# Designing a minibinder against a conserved domain protein from Cyanophyceae

The target is a conserved domain protein from Cyanophyceae: MNPLPPPAYPYQFRALGLIKGSLKSIPQTYAQATLVAADGVEYPATPGRAELLRPFTYCIESGHTYWYYVQPQPRSGGTLGLSVIRILALPEEEQDPDLDEPFLPAPEDVEEGFNIRGIVEPHDGFIWVTVRRKPQGNKQFPPLQLRLEGFLPGAVAGEFWDLLAEREGHKLLLVDGSRLLTAVA

The starting binder: SEEASSRVFREAFNILAEIVKELLKKYSPDAVEEFLKALLEELGGESPYIRALLNAALQMVRVAKESQSQ

This is the structural model for those sequences.
Amino acid sequence: MNPLPPPAYPYQFRALGLIKGSLKSIPQTYAQATLVAADGVEYPATPGRAELLRPFTYCIESGHTYWYYVQPQPRSGGTLGLSVIRILALPEEEQDPDLDEPFLPAPEDVEEGFNIRGIVEPHDGFIWVTVRRKPQGNKQFPPLQLRLEGFLPGAVAGEFWDLLAEREGHKLLLVDGSRLLTAVA
Amino acid sequence: SEEASSRVFREAFNILAEIVKELLKKYSPDAVEEFLKALLEELGGESPYIRALLNAALQMVRVAKESQSQ
Repeated sequence: MNPLPPPAYPYQFRALGLIKGSLKSIPQTYAQATLVAADGVEYPATPGRAELLRPFTYCIESGHTYWYYVQPQPRSGGTLGLSVIRILALPEEEQDPDLDEPFLPAPEDVEEGFNIRGIVEPHDGFIWVTVRRKPQGNKQFPPLQLRLEGFLPGAVAGEFWDLLAEREGHKLLLVDGSRLLTAVA
Repeated sequence: SEEASSRVFREAFNILAEIVKELLKKYSPDAVEEFLKALLEELGGESPYIRALLNAALQMVRVAKESQSQ
């Protein structure tokens, strides 16, 4: 069973991950934390939506381990940042009722992973993926540029691919992919 | 170091890719695919890099089976 929710339409752009960890506060900051993953690697993390600010703060205060839906946000210096867009299995009173996405309960056999759907540009040993982001109200976001380590034989720049990746330190390691569209312009 | 690891990773794939190309000259794509899947089952639990390499090799075979897949 795929632990990540399916895309809303066949060629939807996506940069979505599922990661297990705990949030640790950063002194003298608000709405920022360090996500400490199960293997001890630390990632800068921020709430990706206003509705998550309260649950995010609760997770910092609890110090407990949760599953997080995240969007990867590369930072300068090669650090992988994480924008938290959902937190699984929160106490009922801490869940935000305004979330408009399908909710997955704490699944029993979920593994960490990233699903990235976008326009690829292959190189020797890595792949750039451009992920266009959905506008929110009148607010528009620049595309994400993600660098995946790995190989995608047969890929041509400009094609739209559905990719699976795993985190390895601050790298996203490409583990599988399927071509969805050939290059169109 | 990260640079050395990345170089080793690329060199490992280049070697594997040449082996896959040579196997495809001698054996059917289905036979090569079964061989790579067996290696993935045997070795894939040891390292995410080994999984990545073997899955990339399997993608090479899928491309060969489809000729120029669209």

Every structure and binding effect here is a computational prediction, and nothing is measured experimentally.

## R62F

What happens if the binder's Arg62, in helix 3, becomes phenylalanine?

Prediction: Affinity falls relative to the starting design. Arg62 forms a salt bridge with the target's Asp176, whereas Phe62 finds no lasting partner. An aromatic ring cannot pair with a carboxylate as arginine does, which probably explains the loss. The start remains the running best.

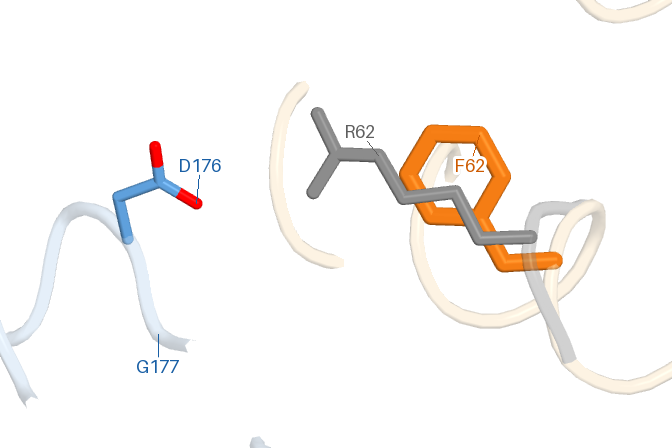
R62F near the target's Asp176 and Gly177, with the old side chain gray, the new one orange and target residues blue. Here and below, any dashes link polar atoms that lie close in one sampled model; a bond that most other predictions lack is treated as absent in the text.

## M60E and R62K

Can helix 3 take glutamate at position 60 and lysine at 62?

Prediction: Computed binding goes down, so neither mutation is kept. Glu60 rests against the target's Pro153 as Met60 does, and the binder's Val63 joins it there. Lys62 retains the positive charge but not the bridge to Asp176. Arginine's longer reach may matter, though a charge beside Pro153 could also be costly.

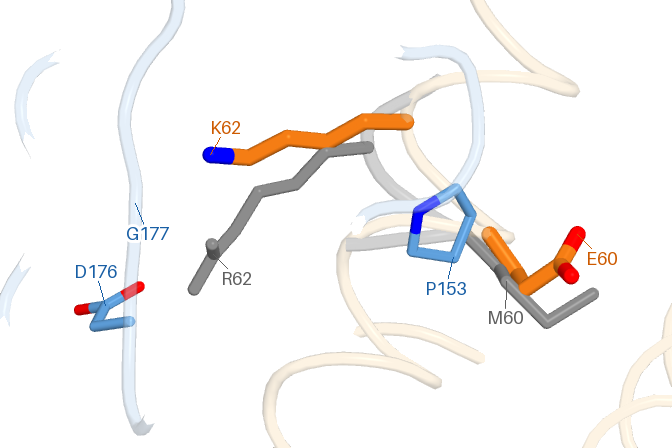
M60E and R62K with the target's Pro153, Asp176 and Gly177.

## Y49E

How does glutamate fare in place of Tyr49, early in helix 3?

Prediction: This candidate is expected to be a far weaker binder and is set aside. Tyr49 lies against the target's Glu168 and Leu173 and hydrogen bonds to Lys171. With Glu49, the binder cannot be placed reliably. Removing the ring and putting a negative charge near Glu168 are both plausible causes.

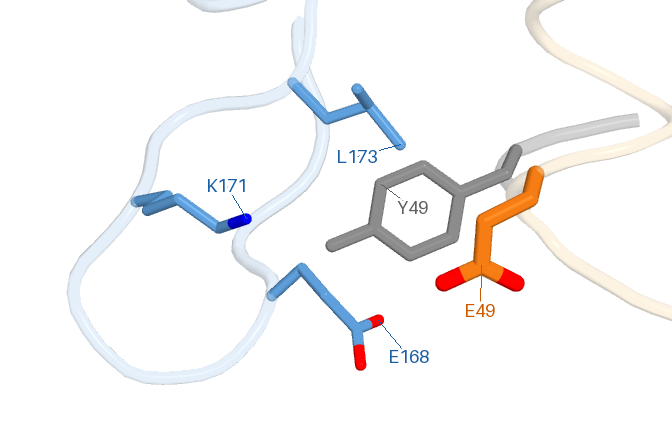
Y49E laid onto the earlier design's pose, with the target's Glu168, Lys171 and Leu173.

## P48V

What does valine do in place of the neighboring Pro48?

Prediction: Affinity rises, and P48V enters the running best. Pro48 touches the target's Leu173, while Val48 also reaches Glu166 and Glu168. The branched side chain appears to cover this strand surface better, even though the binder's Phe9 and Ala52 lose touch with Leu173.

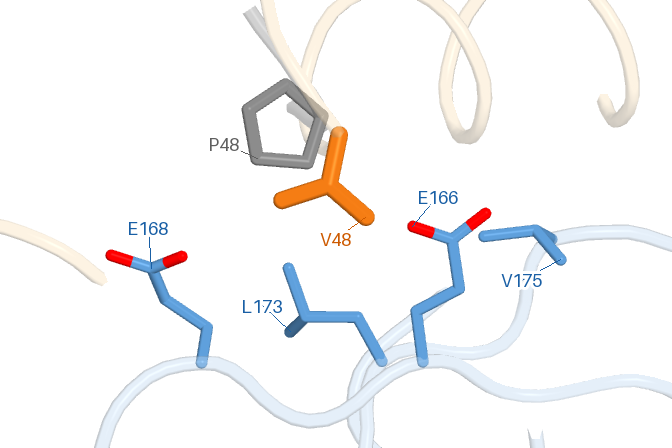
P48V with the target's Glu166, Glu168, Leu173 and Val175.

## S5K and F13Y

With Val48 in place, what follows from lysine at 5 and tyrosine at 13, both in helix 1?

Prediction: Computed binding goes up, and both mutations carry forward. Ser5 has no regular partner, and Lys5 only grazes the target's Glu168. Tyr13 keeps the contact that Phe13 makes with the target's Phe151 and extends to Pro153, a ring that suits aromatic neighbors.

Elsewhere, the binder's Glu2 gains a salt bridge to Lys171 and its Phe9 meets Glu149. The bridges from its Arg10 to Asp124 and its Arg62 to Asp176 disappear, as does its Ala56 contact with Phe151. Wider coverage of the loop may help, but neither mutation can be credited alone.

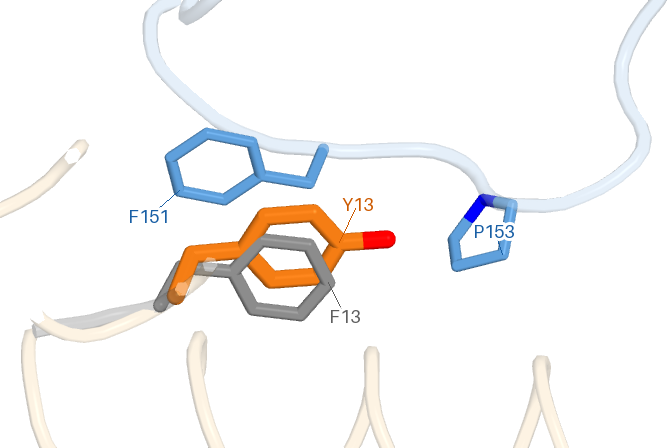
F13Y with the target's Phe151 and Pro153.

## E42K and N55G

Suppose Glu42 in helix 2 becomes lysine and Asn55 in helix 3 becomes glycine: how does the binder fare?

Prediction: A stronger binder is expected, and this candidate becomes the running best. Position 42 stays clear of the target either way. Asn55 hydrogen bonds to the backbone of the target's Val175 and touches Val175 and Asp176, while Gly55 merely brushes Val175.

However, the binder's Val48, Ala56 and Arg62 recover their contacts with Glu168, Phe151 and Asp176, respectively. Removing a side chain may let helix 3 settle better, or the charge reversal may help from a distance. The pair leaves this unresolved.

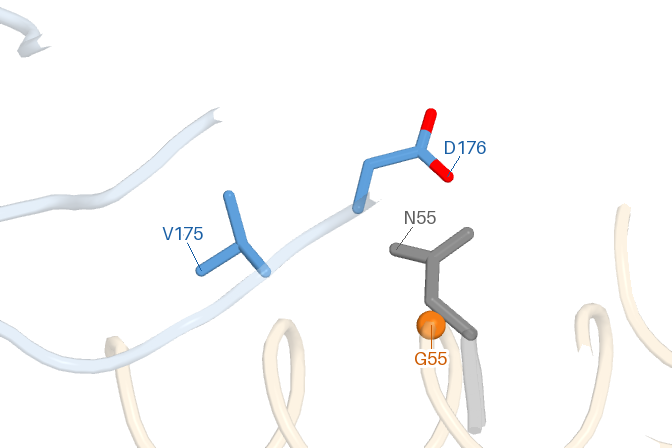
N55G with the target's Val175 and Asp176.

## L36V

Does shortening Leu36 to valine in helix 2 matter?

Prediction: Affinity is about level with the running best, which stays. Neither residue engages the target. The binder's Ala56 loses its contact with Phe151, and its Arg62 loses a hydrogen bond to the Gly177 backbone, with no clear effect on the outcome.

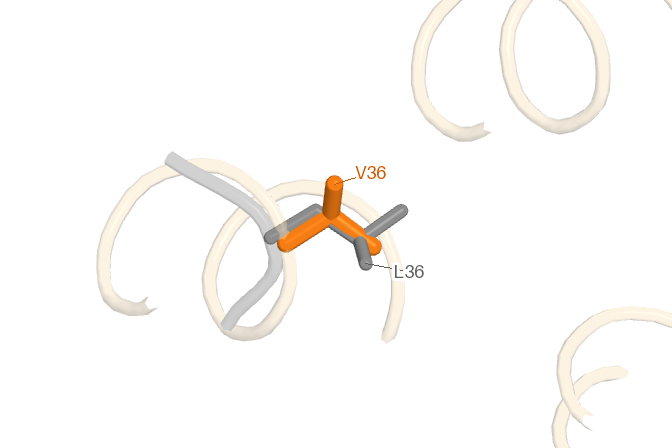
L36V, with no target residue close enough to be drawn.

## E2S and A57L

What comes of serine at position 2 in helix 1, together with leucine at 57 in helix 3?

Prediction: Computed binding holds roughly steady, and the pair is not adopted. Glu2 forms a salt bridge with the target's Lys171, which Ser2 hardly reaches. The binder's Ser6 gains a hydrogen bond to that lysine, perhaps compensating. Neither Ala57 nor Leu57 has a stable target contact.

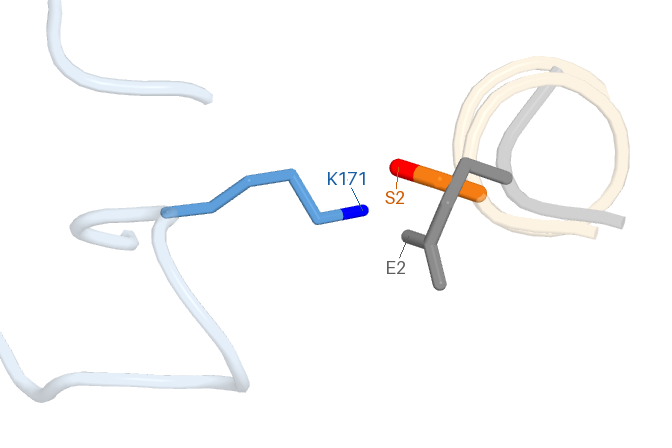
E2S with the target's Lys171.

## E2S and V8I

And if E2S is paired with isoleucine at position 8, also in helix 1?

Prediction: This candidate is expected to bind about as well as the running best, which is retained. Position 8 stays off the interface with either side chain. The bridge to the target's Lys171 again shrinks to a glancing touch, now without a new hydrogen bond, suggesting that it contributes little.

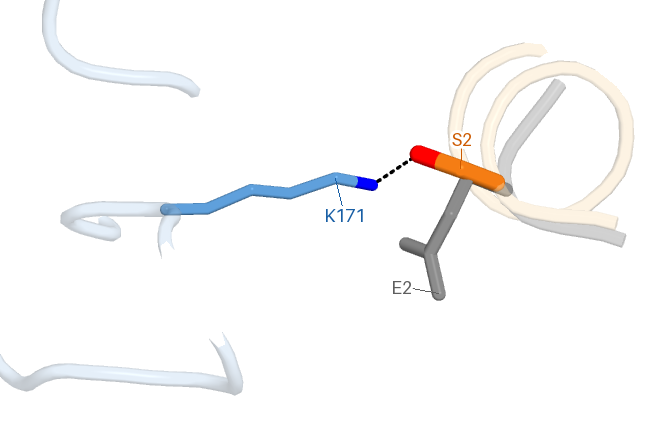
E2S beside the target's Lys171.

## E18K and L54F

What is the effect of reversing a charge in helix 1 while adding an aromatic ring to helix 3?

Prediction: Affinity changes little, so both mutations are left behind. Positions 18 and 54 have no persistent target contact before or after, which probably explains why such different chemistry is tolerated.

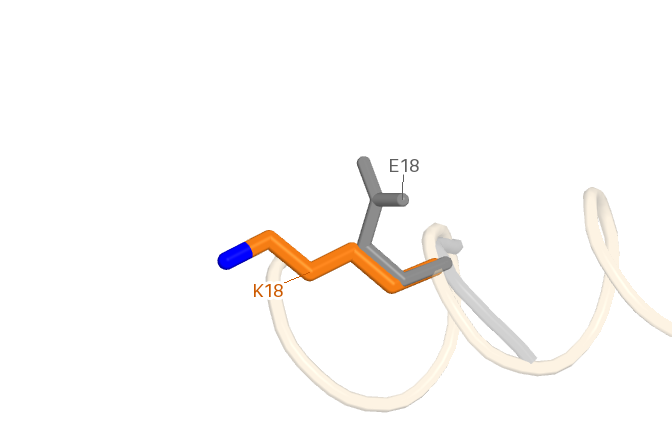
E18K, with no target residue near enough to be drawn.

## A4E and M60Q

How do glutamate at 4 in helix 1 and glutamine at 60 in helix 3 compare with the running best?

Prediction: Computed binding is essentially unchanged, and the running best stays. Neither Ala4 nor Glu4 engages the target. Gln60, similar in length to methionine, preserves the contact with the target's Pro153.

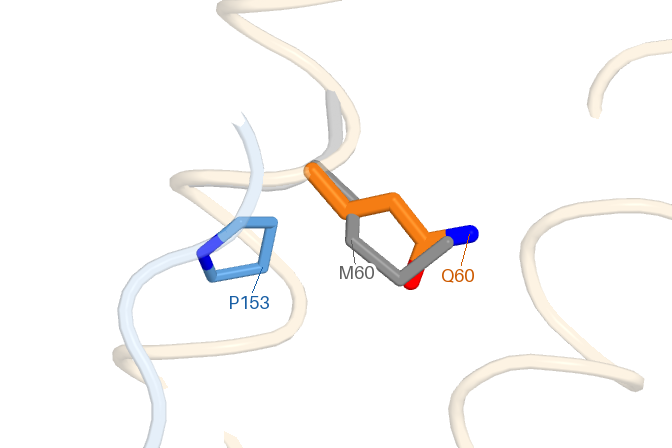
M60Q with the target's Pro153.

## F9K and Y13H

What if Phe9 and Tyr13 in helix 1 become lysine and histidine?

Prediction: Affinity falls steeply, and the candidate is dropped. In the running best, Phe9 covers the target's Glu149, Gly150 and Phe151, while Tyr13 covers Phe151 and Pro153. The mutant has no dependable binding position. A charged chain and a smaller, polar ring probably suit this largely nonpolar loop poorly, though their effects cannot be separated.

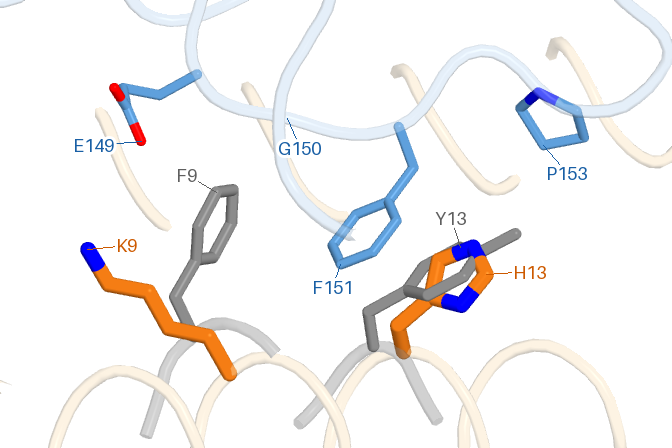
F9K and Y13H with the target's Glu149, Gly150, Phe151 and Pro153.

## S6R and R51I

Where do arginine at 6 in helix 1 and isoleucine at 51 in helix 3 lead?

Prediction: Computed binding goes down sharply, and neither is kept. Ser6 hydrogen bonds to the target's Glu149, and Arg51 forms a salt bridge with Glu166. The mutant's placement is too uncertain to assign contacts. Isoleucine cannot supply that bridge, and arginine may crowd the space serine occupies, so either could be responsible.

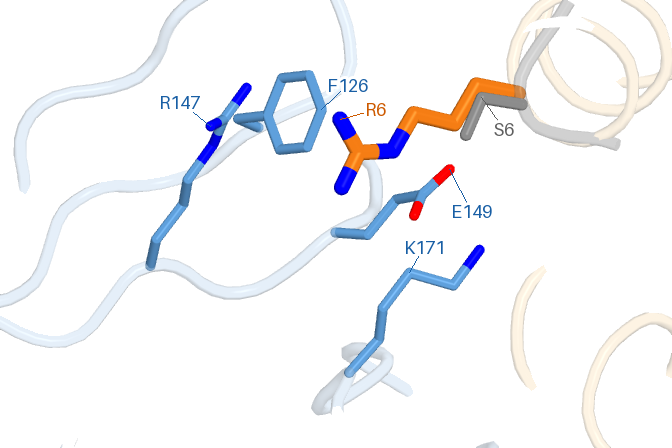
S6R laid onto the earlier design's pose, with the target's Phe126, Arg147, Glu149 and Lys171.

## M60Q and E66Y

What happens when M60Q comes with tyrosine at 66, near the end of helix 3?

Prediction: A binder of similar strength is expected, leaving the running best in place. Gln60 still meets the target's Pro153. Tyr66 gives up the salt bridge between Glu66 and the target's Arg179, and the binder's Arg62 loses its hydrogen bond to Gly177. Both interactions seem dispensable.

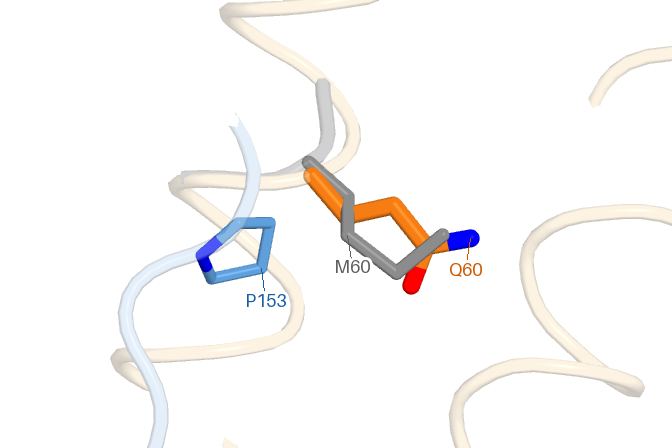
M60Q beside the target's Pro153.

## M60Q

What does M60Q do by itself?

Prediction: Affinity stays about the same, so Met60 is retained. Both side chains lie against the target's Pro153. With the mutation isolated, it appears that a neutral polar chain serves here as well as methionine.

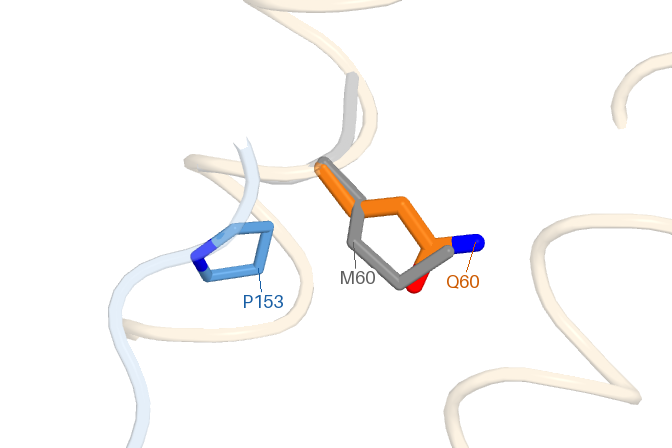
M60Q and the target's Pro153.

## S6Y and M60R

How does the binder respond to tyrosine at 6 in helix 1 and arginine at 60 in helix 3?

Prediction: It is expected to be a weaker binder, and the running best stands. Tyr6 trades serine's hydrogen bond with the target's Glu149 for one to the Gly125 backbone, and leans against Phe126 and Glu149. The binder's Arg10 also bonds to Gly125, and Arg60 keeps methionine's contact with Pro153.

Yet the binder's Phe9 loses Glu149, and its Tyr49 loses the hydrogen bond to Lys171. Bulk at 6 may disturb these contacts, or charge at 60 may be unfavorable. New contacts alone do not ensure a gain.

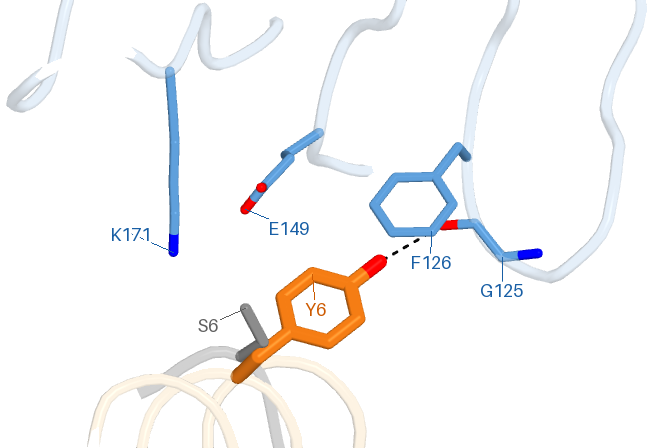
S6Y with the target's Gly125, Phe126, Glu149 and Lys171.

## A56I and R62N

What results from isoleucine at 56 and asparagine at 62, both in helix 3?

Prediction: Computed binding goes far down, and the pair is discarded. Ala56 sits against the target's Phe151, while Arg62 bridges to Asp176 and hydrogen bonds to the Gly177 backbone. No trustworthy arrangement emerges for the mutant. Isoleucine may be too large beside the loop, and asparagine lacks arginine's charge and reach.

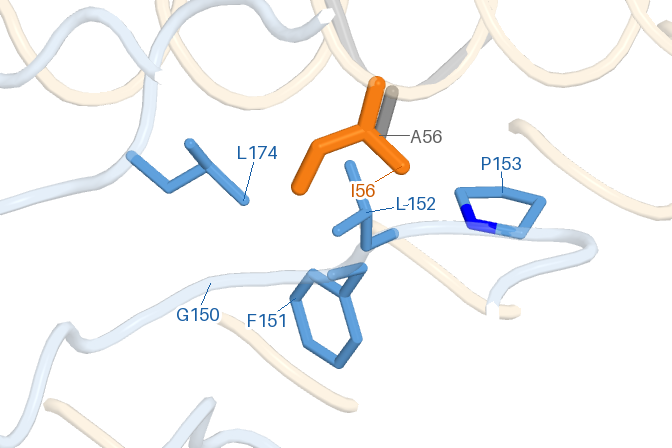
A56I laid onto the earlier design's pose, with the target's Gly150, Phe151, Leu152, Pro153 and Leu174.

## R51W

Can tryptophan stand in for Arg51 in helix 3?

Prediction: Affinity falls by a large margin, so Arg51 stays. Arginine pairs with the target's Glu166, whereas the Trp51 binder cannot be positioned with confidence. Both isoleucine and tryptophan remove the charge, pointing to the salt bridge as important, although poor fit may also contribute.

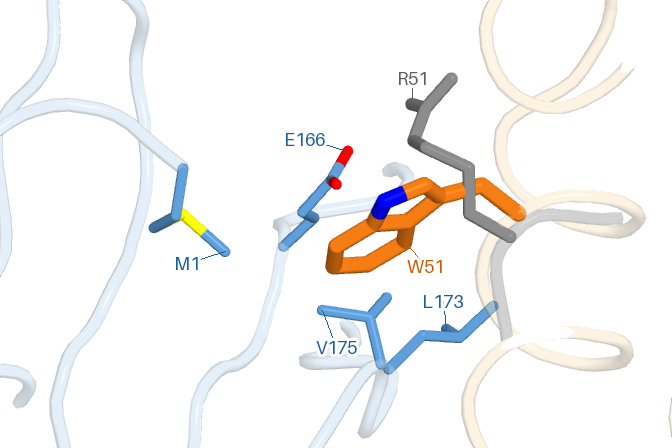
R51W laid onto the earlier design's pose, with the target's Met1, Glu166, Leu173 and Val175.

## The overall best design

The best design carries S5K, F13Y, E42K, P48V and N55G. It is predicted to bind far more strongly than the start, with a confidently modelled interface.

Its sequence: SEEAKSRVFREAYNILAEIVKELLKKYSPDAVEEFLKALLEKLGGESVYIRALLGAALQMVRVAKESQSQ

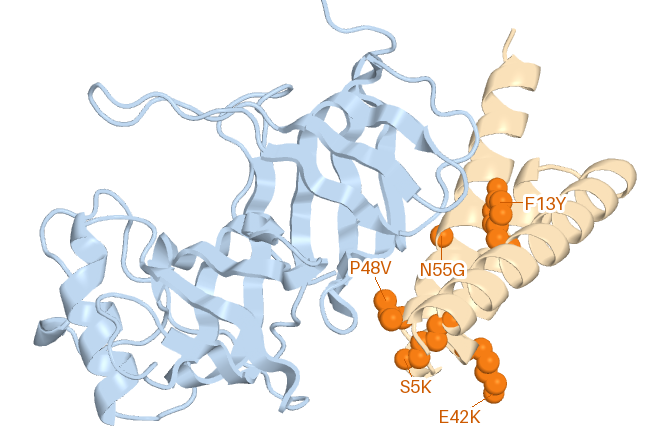
The whole final complex, with the target pale blue, the binder pale orange and side chains that differ from the start as orange spheres.

## What this target wants from a binder

The predictions favor covering the target's Gly150 to Pro153 loop with the binder's aromatic Phe9 and Tyr13, alongside a small Ala56. Gln59 lies against the target's Pro153 and Trp161, though it is never varied. Position 60 accepts methionine or glutamine, while charged residues there appear only in pairs with lower predicted affinity.

On the target's strands, the predictions favor the binder's Val48 and Tyr49 over Leu173 and Glu168, with Arg51 paired to Glu166 and Arg62 to Asp176. Gly55 and Lys42 are favored as a pair, as are Lys5 and Tyr13. The outlying salt bridges from the binder's Glu2 and Glu66 appear optional.

The predictions argue against glutamate at binder position 49 and against replacing arginine at 51 or 62. From paired mutations, they also caution against swapping Phe9 and Tyr13 for more polar residues, and against adding bulk at 6 or 56.